Side-chain swaps in a nanobody against an EthD domain protein

The starting design was a nanobody (VHH) modelled against a bacterial EthD domain-containing protein. Nothing here was measured: every structure and outcome is a computed prediction.

Target sequence: MARLLVMYRTPEDGTAFDRHYADTHIGLAAKMPGLRSYEISEGAVATPGGPADYRLVAILRFDDMAALKAALSSPEGQAAVEDVGRFATGGVDIYMFDDRPAQA

Starting nanobody: EVQLVESGGGVVQPGGSLRLSCAASGFTIRNYLMAWYRQAAGIERELIASILSDGFISYVDSVKGRFTISRDNSENTMYLQMNSLRAEDTGLYYCARVDYGRFIKKYWGQGTLVTVSS

Structure prediction before any mutation:
Amino acid sequence: MARLLVMYRTPEDGTAFDRHYADTHIGLAAKMPGLRSYEISEGAVATPGGPADYRLVAILRFDDMAALKAALSSPEGQAAVEDVGRFATGGVDIYMFDDRPAQA
Amino acid sequence: EVQLVESGGGVVQPGGSLRLSCAASGFTIRNYLMAWYRQAAGIERELIASILSDGFISYVDSVKGRFTISRDNSENTMYLQMNSLRAEDTGLYYCARVDYGRFIKKYWGQGTLVTVSS
């Protein structure tokens, strides 16, 4: 499996962020080829010690790293990437990684 | 200062070939995602080919098997070899550096025109 982890930092306007994400961004991201699951945080993002400096965390799953990279390079993936600049006014952290069960 | 300069565009008959170049300065292309986009009249720029810093290459379906992206890190230059050109390949071709930092940002060249006409 491979995952795309997208962590949106606290934006200038949280209400505007939420509205754009729900109304526009989810639809664009959901069109990526090879996407197997798309999950986002519900409510506040926190640490054990208090609030985190993030508004929303998205986790997207693909069959492998090649499928993830192909999805990001696709027209649909690039439309989603382009859209991030329209609402992520606090910035974003984006990571790709392979994953496995921690236990054999 | 980041600069990208495209060259190699021109007029070619269907079935012909062109090789585009993207000379980069102000950064080392090996360390970044580099891409080719094209813009036909009346539509937005579309990604057609990319090469990641680790060498992973991707193409959109419309150019697979006909176009080849490559880079020469010693010359800090990216290339697009375009074979079997079709009328629908006509457009303005841009090279780009795509940053996935805290703010996603694209750096563009000025573009080079490719015209495929019979």

Numbering is sequential along each chain rather than by an antibody scheme, and all swaps were in the binder.

The binder's CDR2 gathered Leu52, Asp54 and Phe56 around target Lys69, while framework Leu47 and Val60 rested against target Gln78 and Pro75. In CDR3, Tyr100 hydrogen-bonded to target Gln78, and Lys106 formed a salt bridge with target Glu82. Binder Arg102 and Phe103 lay along the target's Gly90–Gly91 loop, and binder Ile104 sat among the target's hydrophobic Val81, Val84, Val92 and Ile94. Each candidate was made from the best design so far, the baseline, and compared with it.

Relative to the starting baseline, D54E with G101L was predicted to bind far worse. Binder Asp54 had formed a salt bridge with target Lys69, and Gly101 in CDR3 had grazed target Val92. The candidate could not be placed reliably, leaving it unclear whether the longer acid or the loss of glycine was responsible.

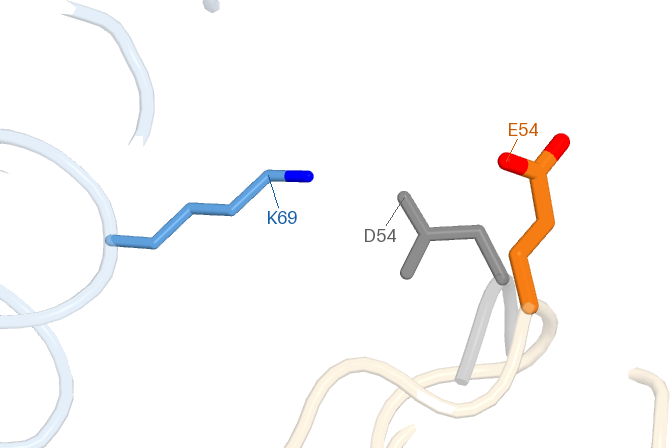
D54E laid onto the earlier pose by target Lys69, with the old side chain gray, the new one orange and the target blue. Here and below, any dashes link polar atoms that lie close in one sampled model; the text counts only contacts that most of the models share.

For S58Y with K106R, computed binding was tighter. In CDR2, Ser58 had only brushed target Ser73, whereas the tyrosine covered Ser73, Ser74 and Pro75. Binder Arg106 traded lysine's salt bridge for hydrogen bonds to the backbone and side chain of target Gln78, staying against Glu82. Either swap could have helped, and both entered the baseline.

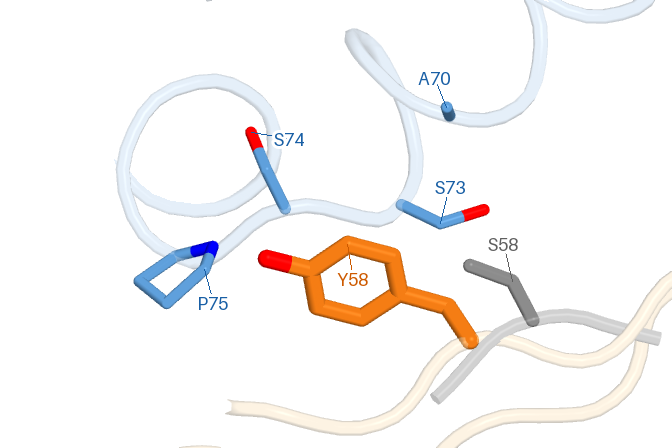
S58Y beside target Ala70, Ser73, Ser74 and Pro75.

Predicted binding under R106I was impaired. Isoleucine still touched target Glu82, but its hydrocarbon side chain could not hydrogen-bond to Gln78, which may explain the cost. The baseline kept arginine.

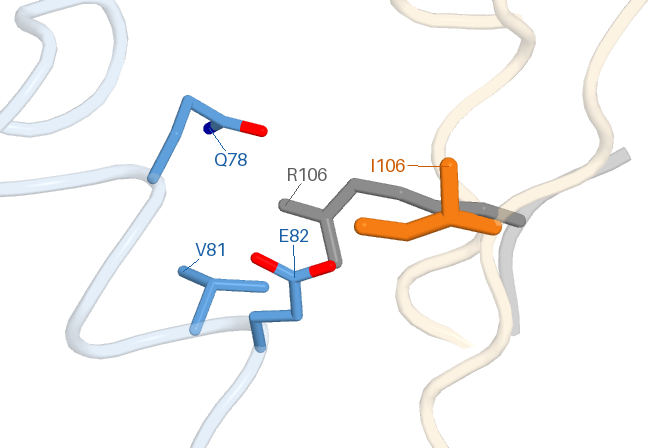
R106I beside target Gln78, Val81 and Glu82.

Against the baseline, G101F with F103L was predicted to bind far worse. Binder Phe101 found no stable partner, and Leu103 only skimmed the target loop where the ring had covered Gly90 and Gly91. Binder Arg102 also lost contact with target Gly91. Poorer coverage or a distorted CDR3 could have been responsible, and the pair was dropped.

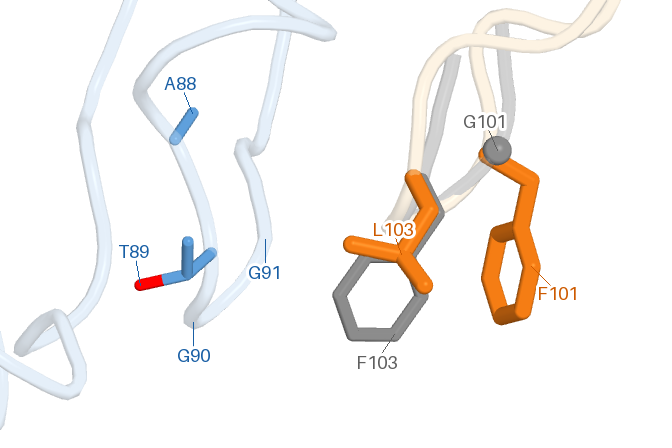
F103L and G101F with target Ala88, Thr89, Gly90 and Gly91.

For Y100I with R106W, computed binding was essentially unaltered. Both positions lost their hydrogen bonds to target Gln78 but stayed against Val81 and Glu82, respectively. Binder Arg102 gained a salt bridge with target Asp93, possibly compensating, while binder Ile104 exchanged target Val92 for Gly85. The baseline stood.

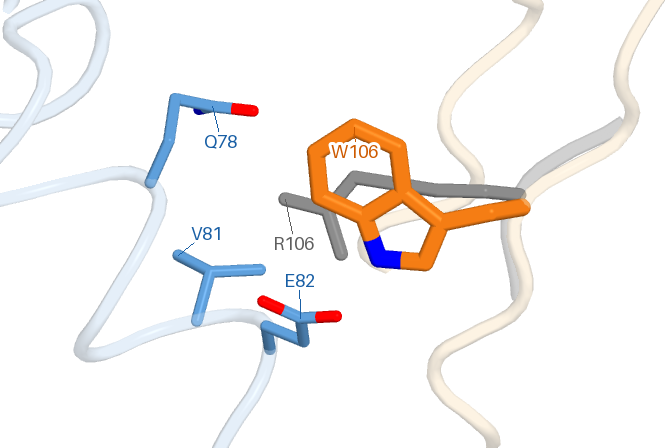
R106W beside target Gln78, Val81 and Glu82.

Under Y58Q with R106S, modelled binding was impaired. Binder Gln58 reached target Ala70 and Ser73 but left Ser74 and Pro75, and the short Ser106 made no lasting contact. The two losses could not be separated, and neither swap was kept.

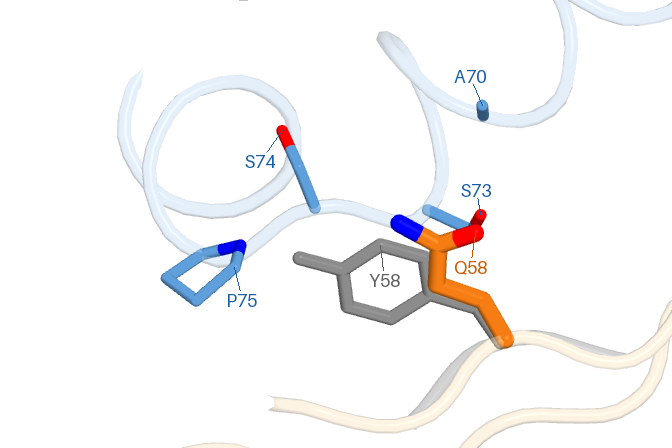
Y58Q beside target Ala70, Ser73, Ser74 and Pro75.

Relative to the baseline, G101R was predicted to bind worse and was set aside. The arginine found no steady partner, and binder Arg102 again came away from target Gly91. Since every candidate replacing Gly101 had fared poorly, CDR3 may need the small size or backbone freedom of glycine there.

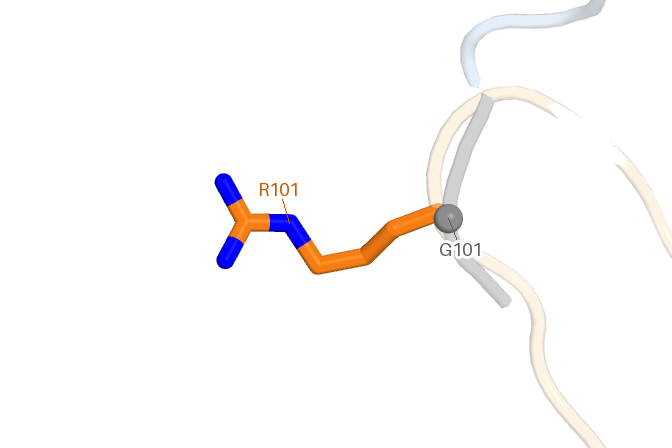
G101R, with no target residue near enough to draw.

For Y58G with R106T, computed binding hardly changed, and the baseline stayed. Binder Gly58 only grazed target Ser73 and Thr106 had no stable contact, although binder Leu47 regained target Gln78. The contacts did not explain why such losses were tolerated.

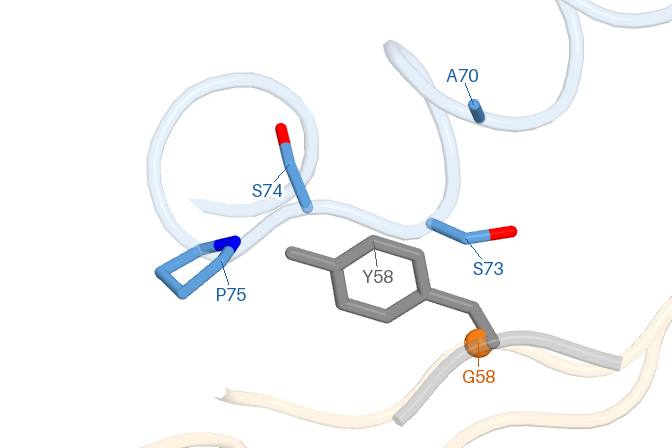
Y58G beside target Ala70, Ser73, Ser74 and Pro75.

Predicted binding under Y100L was improved. Leucine stayed against target Val81 and gave up tyrosine's hydrogen bond to Gln78. That bond was apparently dispensable, and a smaller nonpolar side chain may have fitted more easily beside the valine. Leu100 joined the baseline.

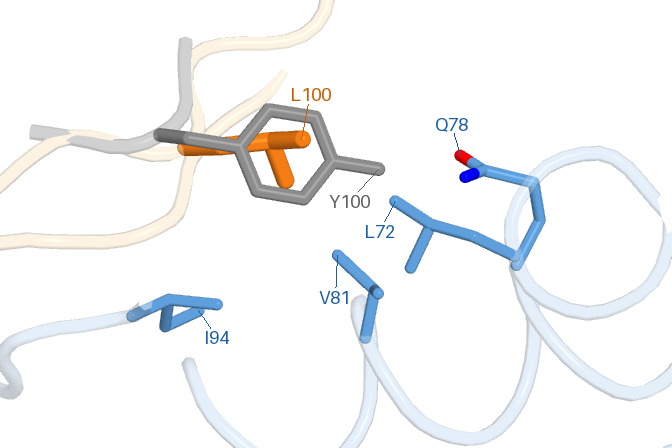
Y100L among target Leu72, Gln78, Val81 and Ile94.

Compared with this baseline, V98I with F103Y was predicted to bind about the same. Binder residue 98, in CDR3, remained at the fringe of target Gln78, and Tyr103 covered target Gly90 and Gly91 as phenylalanine had. The pair was not adopted.

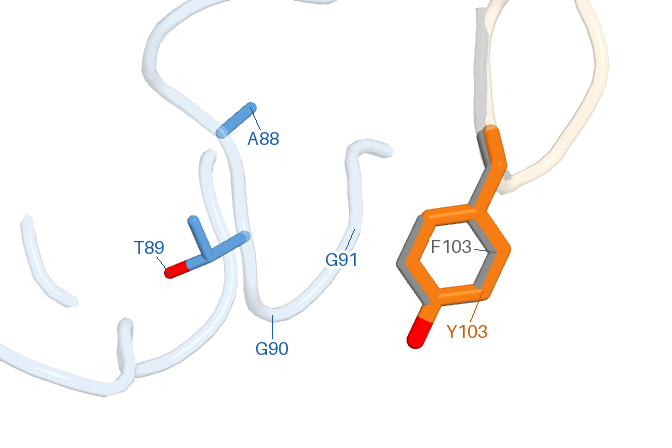
F103Y beside target Ala88, Thr89, Gly90 and Gly91.

For D54G with R102V, computed binding was far weaker, with no reliable placement, and the candidate was discarded. Glycine removed the charge that had paired with target Lys69. Binder Arg102, despite lying near the like-charged target Arg9, had made a backbone-to-backbone hydrogen bond with target Val92, an arrangement that branched valine might have disturbed. Neither swap was tested alone.

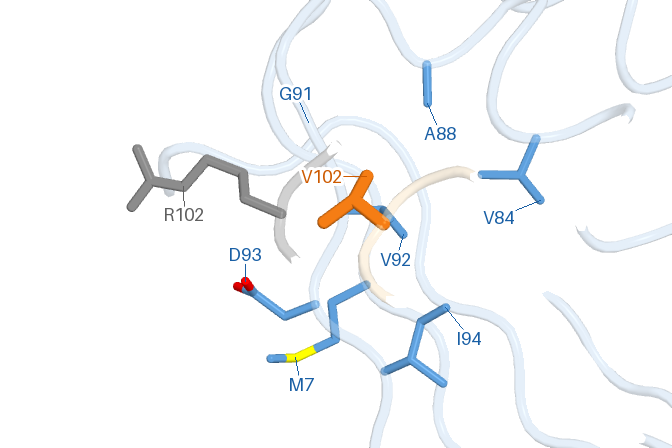
R102V laid onto the earlier pose, with target residues including Gly91, Val92, Asp93 and Ile94.

Under L52D with Y58Q, predicted binding was severely impaired. Binder Asp52 replaced leucine's packing against target Lys69 with a salt bridge, while binder Gln58 and Leu47 both lost target Pro75. Stripping water from an acid so near binder Asp54 may have cost more than the bridge returned, though glutamine could have shared the blame. Both were dropped.

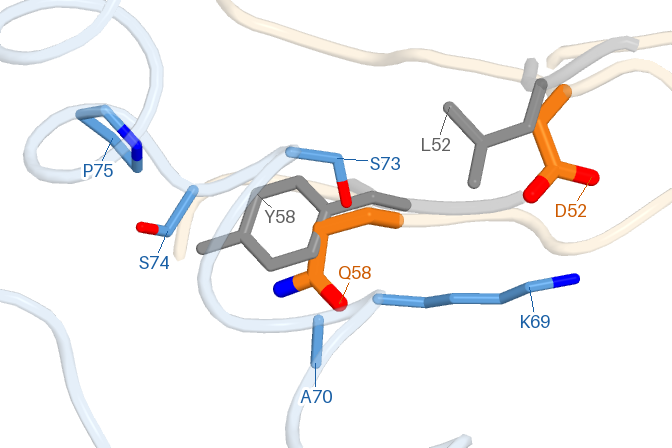
Y58Q and L52D with target Lys69, Ala70, Ser73, Ser74 and Pro75.

Relative to the baseline, R106D was predicted to bind far worse. The hydrogen bonds to target Gln78 vanished, and binder Arg102 lost target Gly91. Candidates with uncharged replacements had suffered less or not at all, suggesting repulsion from target Glu82. Arginine stayed.

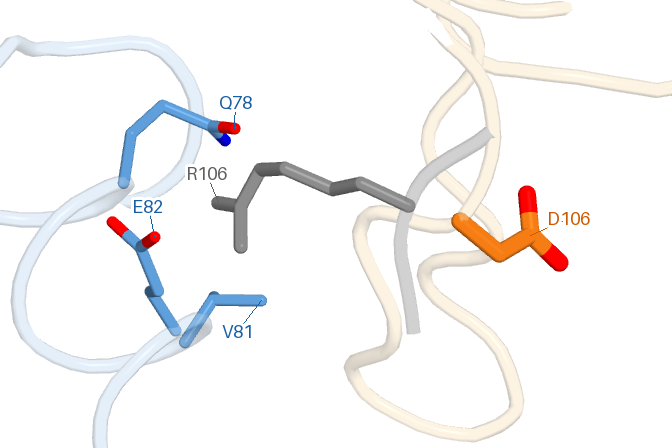
R106D beside target Gln78, Val81 and Glu82.

For I29S with F103Y, computed binding was tighter, and both swaps entered the baseline. Residue 29 in CDR1 had no lasting contact with the target before or after, and the ring at 103 kept its partners. Elsewhere, binder Leu33 gained target Ser73 and Gln78, and binder Tyr58 gained target Ala70. Packing loosened between binder Leu100 and target Val81, and between binder Arg106 and target Glu82, though that pair was salt-bridged. Ser29 may have indirectly shifted how the loops sat.

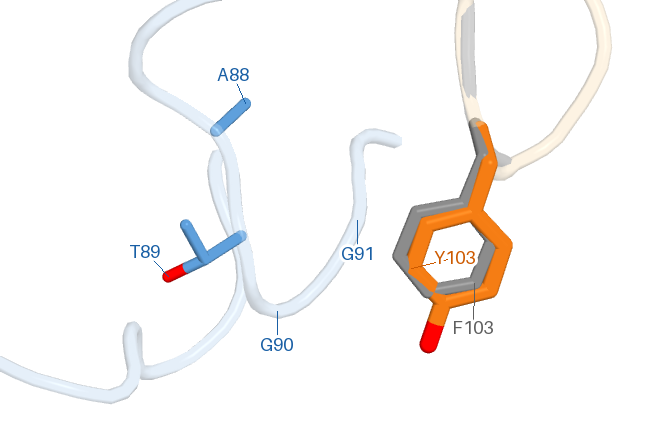
F103Y with target Ala88, Thr89, Gly90 and Gly91.

Modelled binding under Y58S was preserved. Serine reduced the ring's broad contact to a light touch on target Ser73, while binder Leu47 moved from target Ser74 to Gln78. Tyrosine stayed in the baseline but seemed to contribute less than its footprint implied.

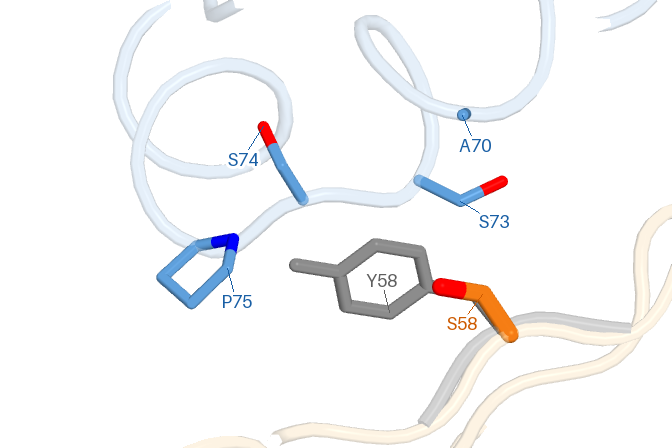
Y58S beside target Ala70, Ser73, Ser74 and Pro75.

Against the baseline, Y103F with I104L was predicted to bind about the same and was not kept. Binder Phe103 still covered the glycine loop, and Leu104 held target Val81, Val84 and Val92 while exchanging Gly85 for Ile94. This hydrophobic patch appeared to accept either isomer.

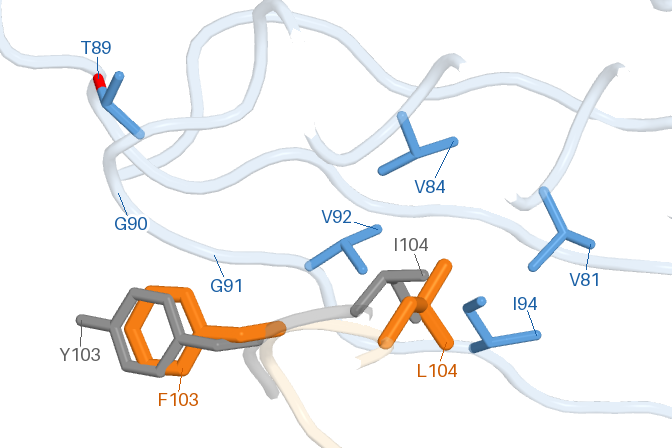
I104L and Y103F with target residues including Val81, Val84, Gly90, Gly91 and Val92.

For Y103F alone, computed binding was essentially unchanged, so the baseline stood. The ring stayed on target Gly90 and Gly91, although binder Arg102 lost its hydrogen bond to the Gly90 backbone. The hydroxyl thus seemed unimportant, pointing to I29S as the source of the earlier gain.

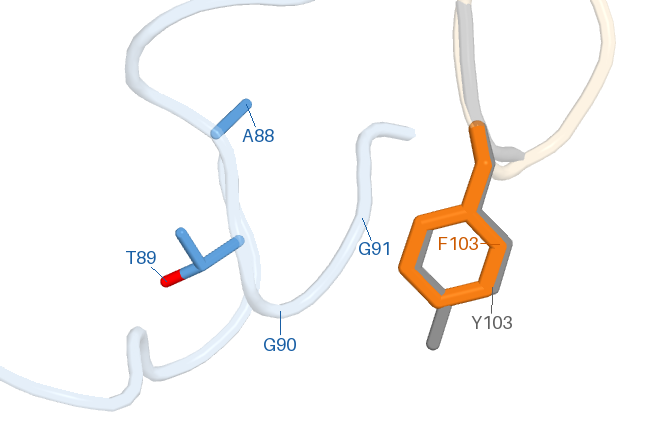
Y103F beside target Ala88, Thr89, Gly90 and Gly91.

Under Y58T with L100F, predicted binding was preserved. Binder Thr58 retained only target Ser73, but binder Phe100 pressed more closely on target Val81 and binder Phe56 gained target Ala66. These changes may have balanced out, and neither swap was carried forward.

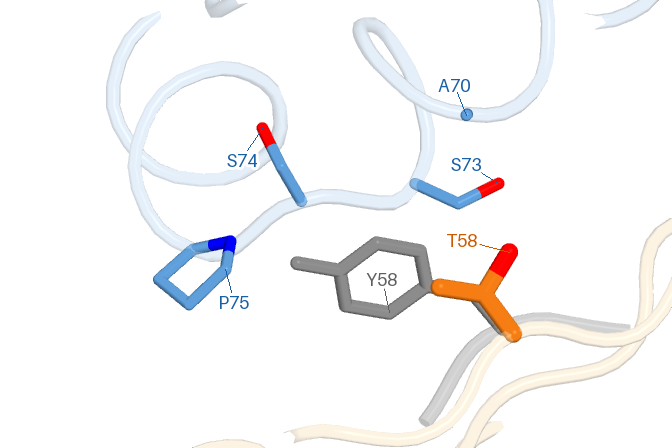
Y58T beside target Ala70, Ser73, Ser74 and Pro75.

The best design overall carried I29S, S58Y, Y100L, F103Y and K106R. It was predicted to bind far better than the start, with a confidently modelled interface.

Final nanobody: EVQLVESGGGVVQPGGSLRLSCAASGFTSRNYLMAWYRQAAGIERELIASILSDGFIYYVDSVKGRFTISRDNSENTMYLQMNSLRAEDTGLYYCARVDLGRYIKRYWGQGTLVTVSS

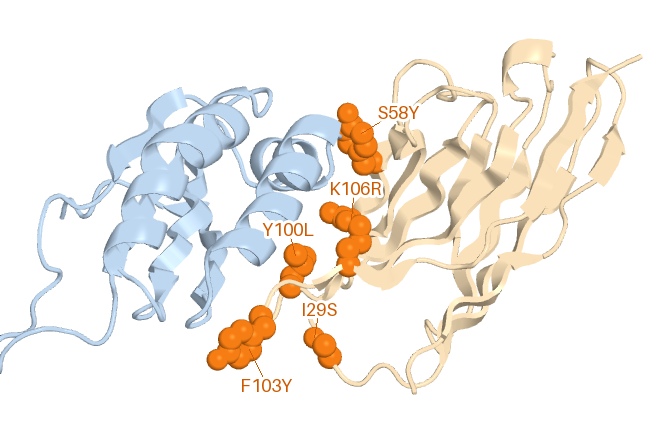
The final complex, with the target pale blue, the binder pale orange and side chains differing from the start as orange spheres.

The predictions favored a binder that surrounded target Lys69 with nonpolar Leu52 and Phe56 and acidic Asp54. In CDR3 they favored glycine at 101, Arg102 along target Val92, an aromatic ring at 103 over target Gly90 and Gly91, and isoleucine or leucine at 104 in the valine-rich patch. Leucine beat tyrosine at binder position 100, and arginine at 106 suited target Gln78 and Glu82, although some paired swaps replaced it without loss. Serine at binder position 29 appeared to help indirectly, while position 58 accepted tyrosine or small residues.

The predictions weighed most clearly against an acid at binder position 106 and a large side chain at 101. Candidates with Asp52, Gln58, Val102, Leu103 or a replacement for Asp54 were also predicted to bind worse, but that evidence came only from paired swaps.